# Fitting a minibinder to a DUF4232 domain-containing protein

How does a small helical protein cover a surface that is greasy in one place and polar right beside it? The target, a DUF4232 domain-containing protein, posed that problem. A helix rich in alanine and leucine lay near strands and loops bearing hydroxyls, charges and exposed backbone, groups that are costly to bury without a partner.

The target sequence: MRSLLGTRAARLTVTALAALALTGTAAATAEAGTAKQSATPRACVTKDLKLTTNFESQAGGYIRVVAKAREGVTCRLDGVYPSASFGSSASTAVHPAEQAVSEGITLSGNKAAYAGINPKSTGDNGGIEFDRLHLSVYGDELNSVTLKLSESVTVDRPIATNWHARSADAVPFAN

The starting binder, with 66 residues and three helices: DENRWLIVLALKRMTNAQGERAIAELKKYVEENRGSLSGEELAEYEKLIATMIAVLAELKAYRAAQ

Co-folded model of the target and the binder:
Amino acid sequence: MRSLLGTRAARLTVTALAALALTGTAAATAEAGTAKQSATPRACVTKDLKLTTNFESQAGGYIRVVAKAREGVTCRLDGVYPSASFGSSASTAVHPAEQAVSEGITLSGNKAAYAGINPKSTGDNGGIEFDRLHLSVYGDELNSVTLKLSESVTVDRPIATNWHARSADAVPFAN
Amino acid sequence: DENRWLIVLALKRMTNAQGERAIAELKKYVEENRGSLSGEELAEYEKLIATMIAVLAELKAYRAAQ
């Protein structure tokens, strides 16, 4: 099924937007091309990962996101929160729950990384319900996957933790 | 708009100024290539530009409310 962003023109434009946004980022120097592997595996992209979610009751309830490398893949997942939204409004996109990036996580085999999403960081009764989560590795949004949630959640100023190697470190504390 | 959320996530990583420049560059591309674009392609680009403008306005309002 083709979308507006699935057309060649739309994809070209979103890629150009990403390139413009990242003009001053680390991508300015492409040092790839030597056969020598650094001590750090290549960065994970969304297609490297099996991504699943489940609800957790801790901290007033949140969505736990689990990432594992696909079979035969080894990659380093940066400790930057996942890029995610519940819907099509800017207000449904997650913002970081943590001020600094966390340590990166090398994924292979059965190793998992965890992020926690609090869909409603506000204390009032506001928000709109959604039953899907659009999710990617930060910076890899063109390759986002859509995950069906097992039940609807109320969304209002949602936040996400960084990726952590331990699930207990990926709990998005609410007030 | 079925994939508007992709535009949300892409523009979210930009500053307001970067988003304004991205919109301006896309408008420039469309204007410079208007004669070679089909009516369907032109309509798709114009819809994309309108969506980017709307999404950037939402982001500006969200950021101002922090």
């Amino acid at each position: 099924m083709r979308s507006l962003l699935g057309t060649r023109a739309a994809r070209l434009t979103v890629t150009a937007l990403a390139a413009l946004a990242l003009t001053g980022t680390a991508a300015a120097t492409a040092e790839a091309g030597t056969a020598k592997q650094s001590a750090t595996p290549r960065a994970c992209v969304t297609k490297d990962l099996k991504l699943t979610t489940n609800f957790e009751s801790q901290a007033g309830g949140y969505i736990r996101v689990v990432a594992k490398a696909r079979e035969g893949v080894t990659c380093r997942l940066d400790g930057v929160y996942p890029s995610a939204s519940f819907g099509s409004s800017a207000s449904t996109a997650v913002h970081p729950a943590e001020q600094a990036v966390s340590e990166g996580i090398t994924l292979s085999g059965n190793k998992a990384a965890y992020a926690g999403i609090n869909p409603k960081s506000t204390g009032d009764n506001g928000g709109i319900e959604f039953d899907r989560l659009h999710l990617s590795v930060y910076g890899d949004e063109l390759n986002s996957v859509t995950l069906k949630l097992s039940e609807s959640v109320t969304v209002d100023r949602p936040i996400a933790t960084n990726w952590h190697a331990r699930s207990a470190d990926a709990v998005p504390f609410a007030n | 708009d079925e994939n508007r959320w992709l535009i949300v996530l892409a523009l979210k990583r930009m500053t307001n100024a970067q988003g304004e420049r991205a919109i301006a560059e896309l408008k420039k591309y469309v204007e410079e290539n208007r004669g070679s674009l089909s009516g369907e392609e032109l309509a798709e680009y114009e819809k994309l530009i309108a969506t980017m403008i709307a999404v950037l306005a939402e982001l500006k309002a969200y950021r101002a409310a922090q």

Every structure and binding change described here came from a computer's assessment of predicted complexes, and none was measured. Target residues are always labelled as such; all others belong to the binder.

## Helix 3 and the target's exposed backbone

The first design combined I7→M + E58→D + Y62→E and ranked far lower than the start. Originally, I7 had grazed target L5, E58 had hydrogen-bonded to the backbone of target A90, and Y62 had lain against target H95 and R157, hydrogen-bonding to the histidine. The variant could not be placed reliably, so its contacts remained unknown.

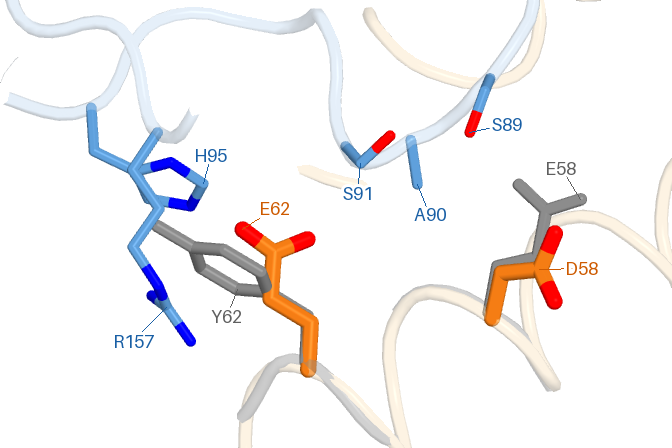
Y62→E + E58→D overlaid on the earlier pose near target A90, H95 and R157, with old side chains gray, new ones orange and target residues blue. Throughout, dashed lines are the polar contacts of just the one model drawn; the text goes by what most predictions agree on, which may be fewer bonds.

With E2→G + E44→M + E58→K, computed binding went down sharply, again without a trustworthy complex. Of the replaced glutamates, only E58 had steadily touched the target. That made its backbone hydrogen bond a suspect, although neither design isolated it.

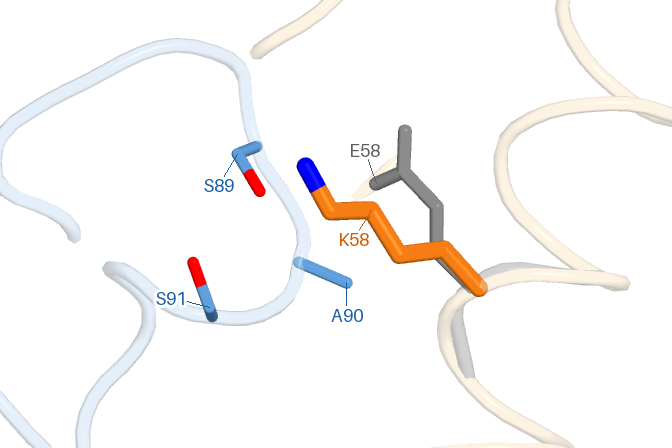
E58→K overlaid on the earlier pose beside target S89, A90 and S91.

## Helix 1 between the target's helix and strands

A10→M, on its own, increased predicted affinity greatly. The alanine in helix 1 had hardly reached target V14, whereas methionine rested against target L17, and the binder shifted. A longer nonpolar side chain probably bridged the gap to the greasy helix. This became the working design, the base for further mutations.

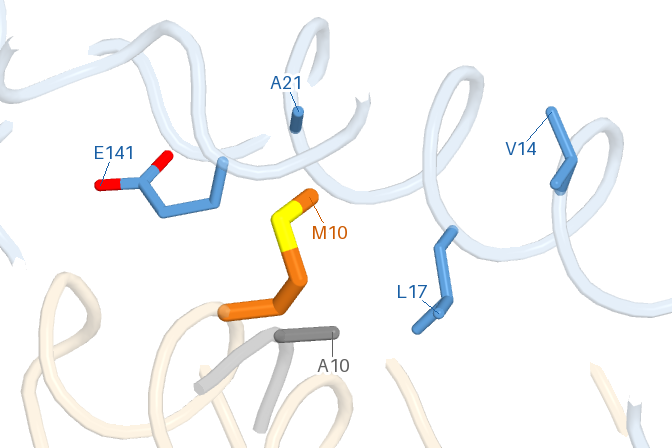
A10→M among target V14, L17, A21 and E141.

Adding L9→K + K12→N + L59→F brought the binder out ahead in the prediction. L9 had simply leaned on target A84, S85 and E141. Lysine kept that packing and added hydrogen bonds to target S136 and S144 and the backbone of target S83 and H134, suggesting that its amino group suited this oxygen-rich pocket. N12 retained the bond to the backbone of target V94 and traded one with target Y81 for one with target H95. F59 spread from target A90 onto A93. All three were carried forward, sharing the credit.

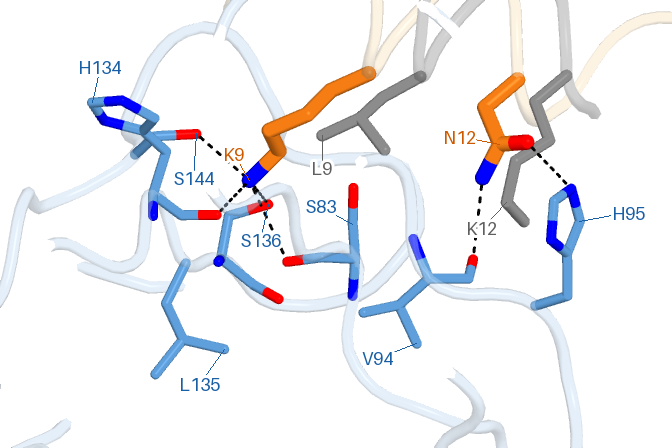
L9→K + K12→N with target S83, V94, H95, H134, S136 and S144.

## Around the rim of the interface

E25→I + L48→F + A65→G left computed binding about level. I25 and F48 found target L20 and A10, respectively, where their predecessors had no steady partners, while position 65 still only brushed target R157. Contacts lost by E58 and F59 may have offset the additions. The working design stayed.

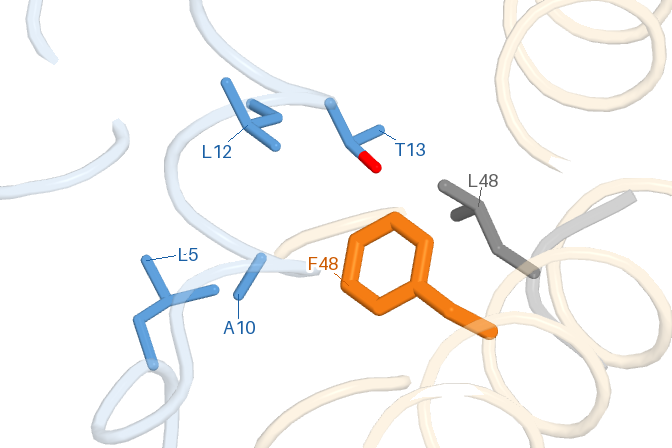
L48→F near target L5, A10, L12 and T13.

Predicted affinity decreased steeply with N12→W + R21→L + L48→F, and no dependable pose emerged. R21 and L48 had made little contact, and F48 had just been tolerated. Suspicion therefore fell on tryptophan, perhaps too bulky where asparagine had bonded to the backbone of target V94.

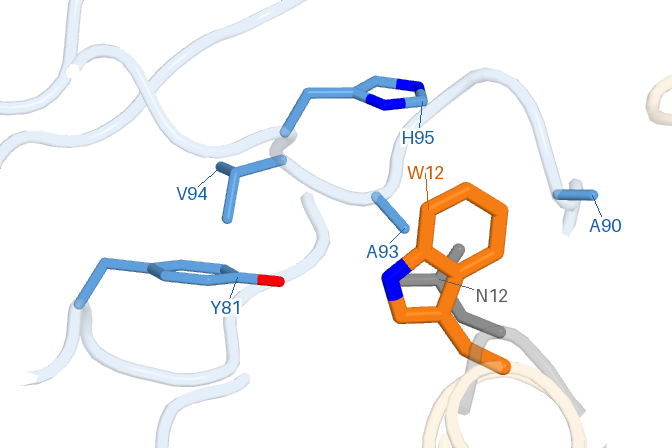
N12→W beside target Y81, A93, V94 and H95.

The single mutation N3→M ranked about the same as the working design and was not kept. Methionine gave the start of helix 1 a new contact with target L4, but the pose moved and helix 3 lost contacts, possibly cancelling any benefit.

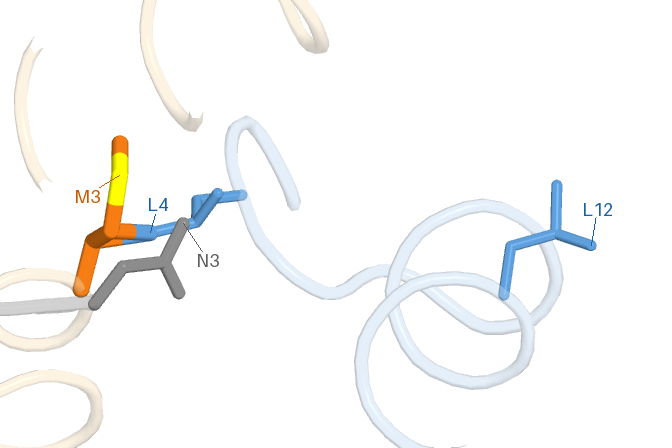
N3→M with target L4 and L12.

Y62→E, now alone, made little difference to predicted affinity. The ring had covered target S91, H95 and R157, while glutamate merely skimmed the surface. That packing seemed dispensable, which pointed to the other mutations in the first design. The working design retained tyrosine.

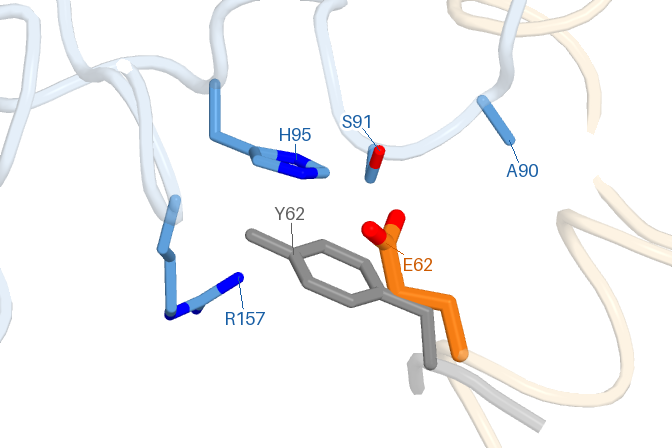
Y62→E near target A90, S91, H95 and R157.

E25→D also finished level in the prediction and was set aside. Neither acid at this helix 2 position held a steady target contact, so shortening the side chain plausibly mattered little, even though the pose shifted.

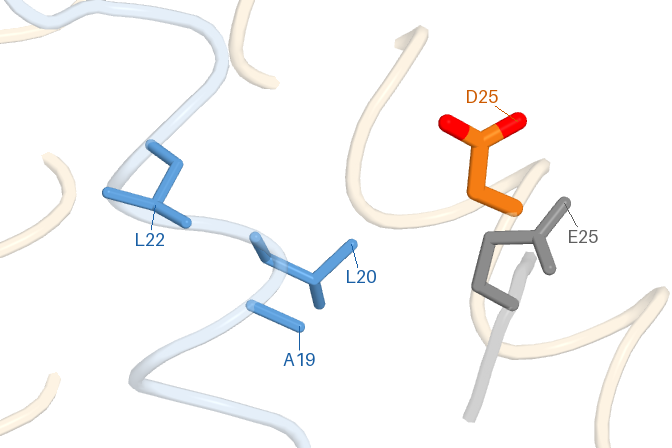
E25→D near target A19, L20 and L22.

## The strand-facing surface and its neighbours

With W5→I + L6→A + L48→A, computed binding went up. I5 kept tryptophan's contacts with target S88 and H134 but released target S144. A6 stayed on target L142 and left target E141, and A48 lightly touched target L5. The binder resettled, bringing N3, M10 and M14 against target L4, A18 and L22, respectively. Smaller side chains may have allowed a better overall fit, and the three entered the working design together.

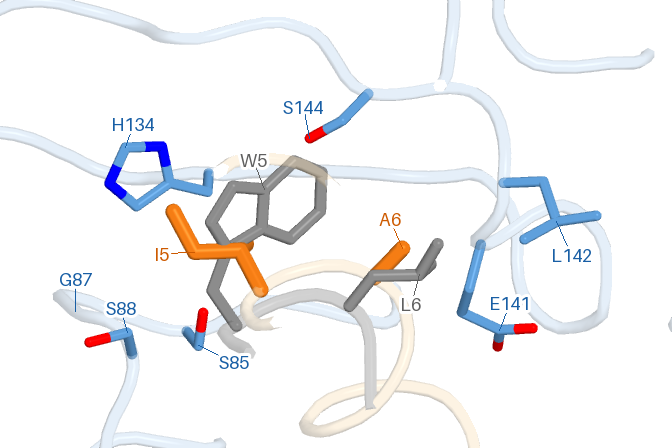
W5→I + L6→A against target S88, H134, E141, L142 and S144.

N12→E + R21→E + E58→F came out far behind in the prediction, with no credible placement. N12 and E58 had bonded to target backbone, and R21 had rested on target A21 and G24. Phenylalanine's side chain could not reproduce glutamate's hydrogen bond, though either new acid might also have hurt.

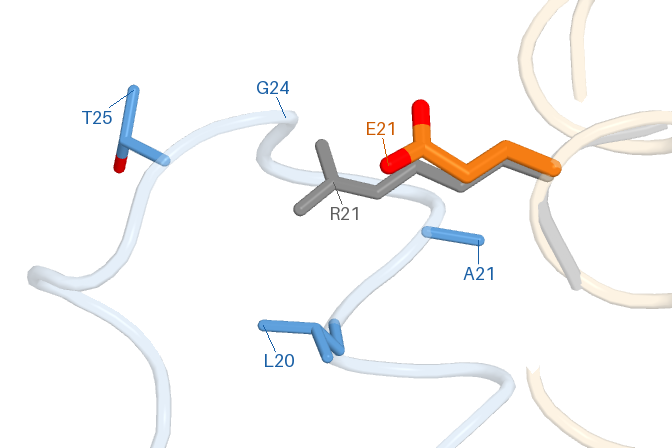
R21→E overlaid on the earlier pose near target A21 and G24.

The design carrying R4→L + K9→R + R21→W ranked lower. L4 still touched target S88 but lacked arginine's bond to its backbone, and W21 lost hold of target A21 and G24. R9 remained hydrogen-bonded in the pocket, though no longer to target S136. Any of these losses could have contributed.

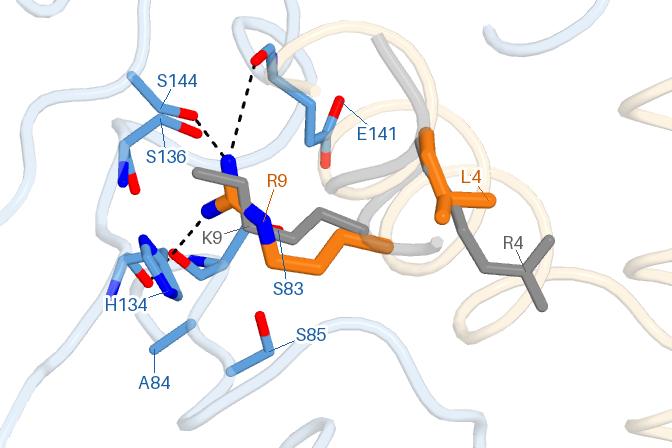
K9→R + R4→L with target S83, H134, S136, E141 and S144.

Predicted affinity decreased with N3→M + K9→M + F59→K. Methionine occupied lysine's pocket without its hydrogen bonds to target H134, S136 and S144, suggesting that filling the space was not enough. However, M3 also gave up a bond to the backbone of target L4, and K59 scarcely reached target A90, where phenylalanine had packed.

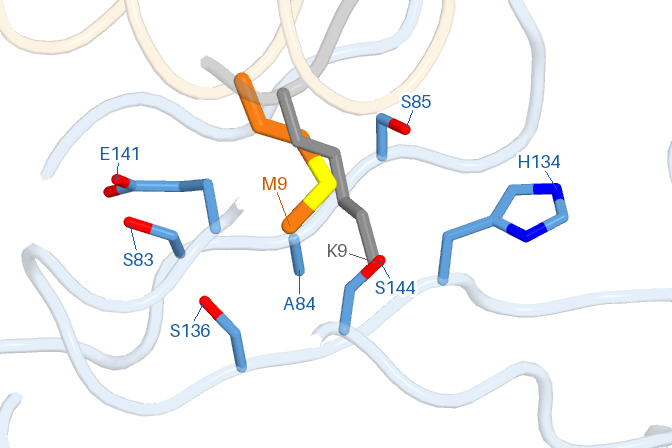
K9→M among target A84, H134, S136, E141 and S144.

K9→Y + R21→W + E58→Y sent computed binding far down and left the binder's position uncertain. Aromatic rings replaced the pocket lysine, the arginine beside target A21 and the glutamate bonded to target A90. Crowding and lost hydrogen bonds were both plausible causes.

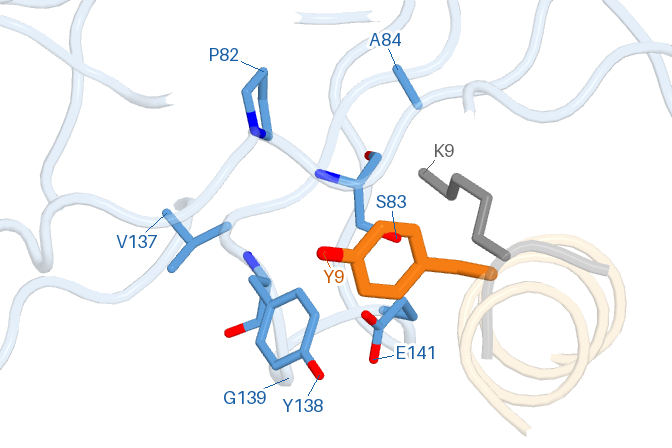
K9→Y overlaid on the earlier pose near target S83, Y138 and E141.

V8→W + Y45→L + E58→R likewise ranked far lower, yielding no reliable complex. V8 had fitted against target S88 and S89, perhaps with little room for tryptophan, and Y45 had covered target A10 and T13. Once more, a large drop accompanied the replacement of E58.

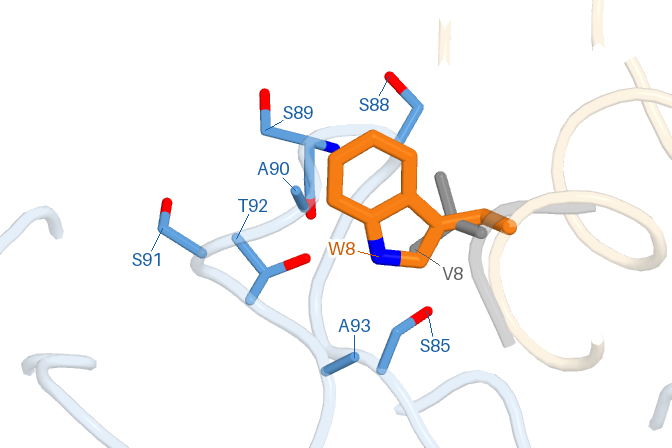
V8→W overlaid on the earlier pose beside target S88, S89 and A90.

## Contacts at the ends of the binder's helices

Q18→R left predicted affinity essentially unchanged and was not adopted. Glutamine, early in helix 2, had touched target A21 and L22 and bonded to the latter's backbone. Arginine found no steady partner, but new contacts elsewhere in the shifted pose may have compensated.

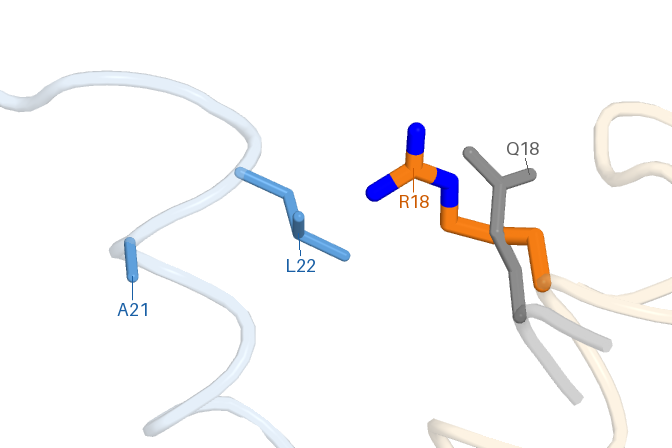
Q18→R beside target A21 and L22.

Computed binding held steady with Y62→L. Leucine lay against target A90 and S91, where tyrosine had touched the serine, so an aromatic ring again appeared unnecessary here. The working design was unchanged.

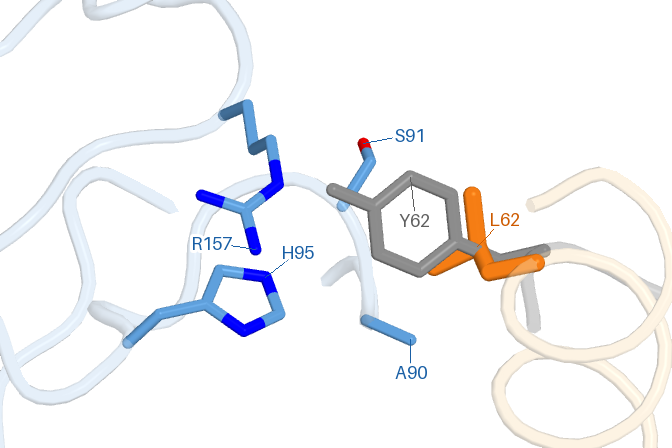
Y62→L with target A90, S91, H95 and R157.

N3→Y + Q18→V + Q66→R came out behind in the prediction. Y3 and V18 offered packing but forfeited hydrogen bonds to the backbone of target L4 and L22, respectively. Q66 had hydrogen-bonded to target R157, whereas R66 brought a like charge close to it. Repulsion and the missing bonds may both have counted.

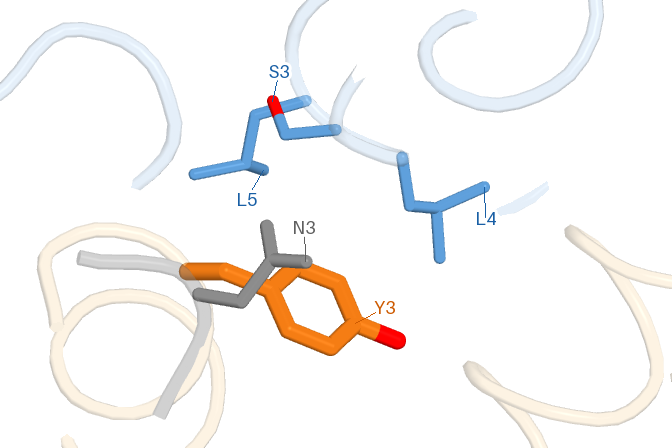
N3→Y near target S3, L4 and L5.

## The interface as a whole

The best design overall carried W5→I + L6→A + L9→K + A10→M + K12→N + L48→A + L59→F. It ranked far higher than the start, and its interface was predicted with confidence.

Its sequence: DENRIAIVKMLNRMTNAQGERAIAELKKYVEENRGSLSGEELAEYEKAIATMIAVLAEFKAYRAAQ

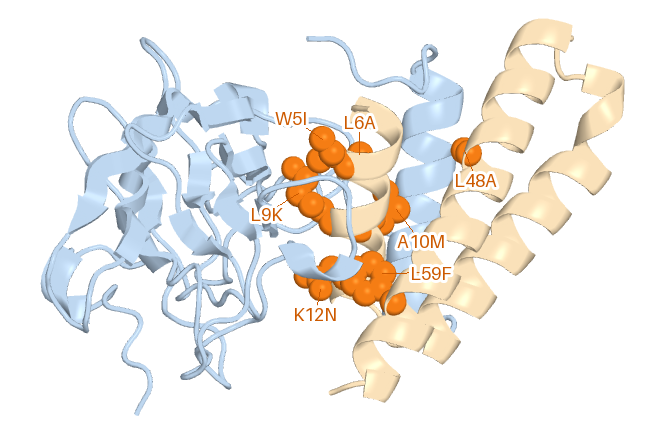
The whole final complex, with the target pale blue, the binder pale orange and side chains that differ from the start as orange spheres.

So what did this target want? Along helix 1, the predictions favored a long nonpolar side chain at position 10 against the target's greasy helix; methionine there was the only gain traced to a single mutation. Evidence from combinations favored lysine at 9 for the polar pocket, a compact hydrogen-bonding residue at 12, and modest side chains at 5 and 6. R4 bonded to the backbone of target S88, and R13, never varied, formed a salt bridge with target E141.

On helix 3, the predictions favored glutamate at 58 reaching the backbone of target A90. Every design that replaced it fell far behind, although always with other mutations present. Phenylalanine at 59 and alanine at 48 belonged to favorable combinations, while position 62, like 25 on helix 2, was forgiving.

The patterns to avoid, all inferred from grouped mutations, were bulky rings at 8, 9 or 12, an acid at 12, a positive charge beside target R157, and trading several hydrogen bonds to the target's backbone for nonpolar contact alone.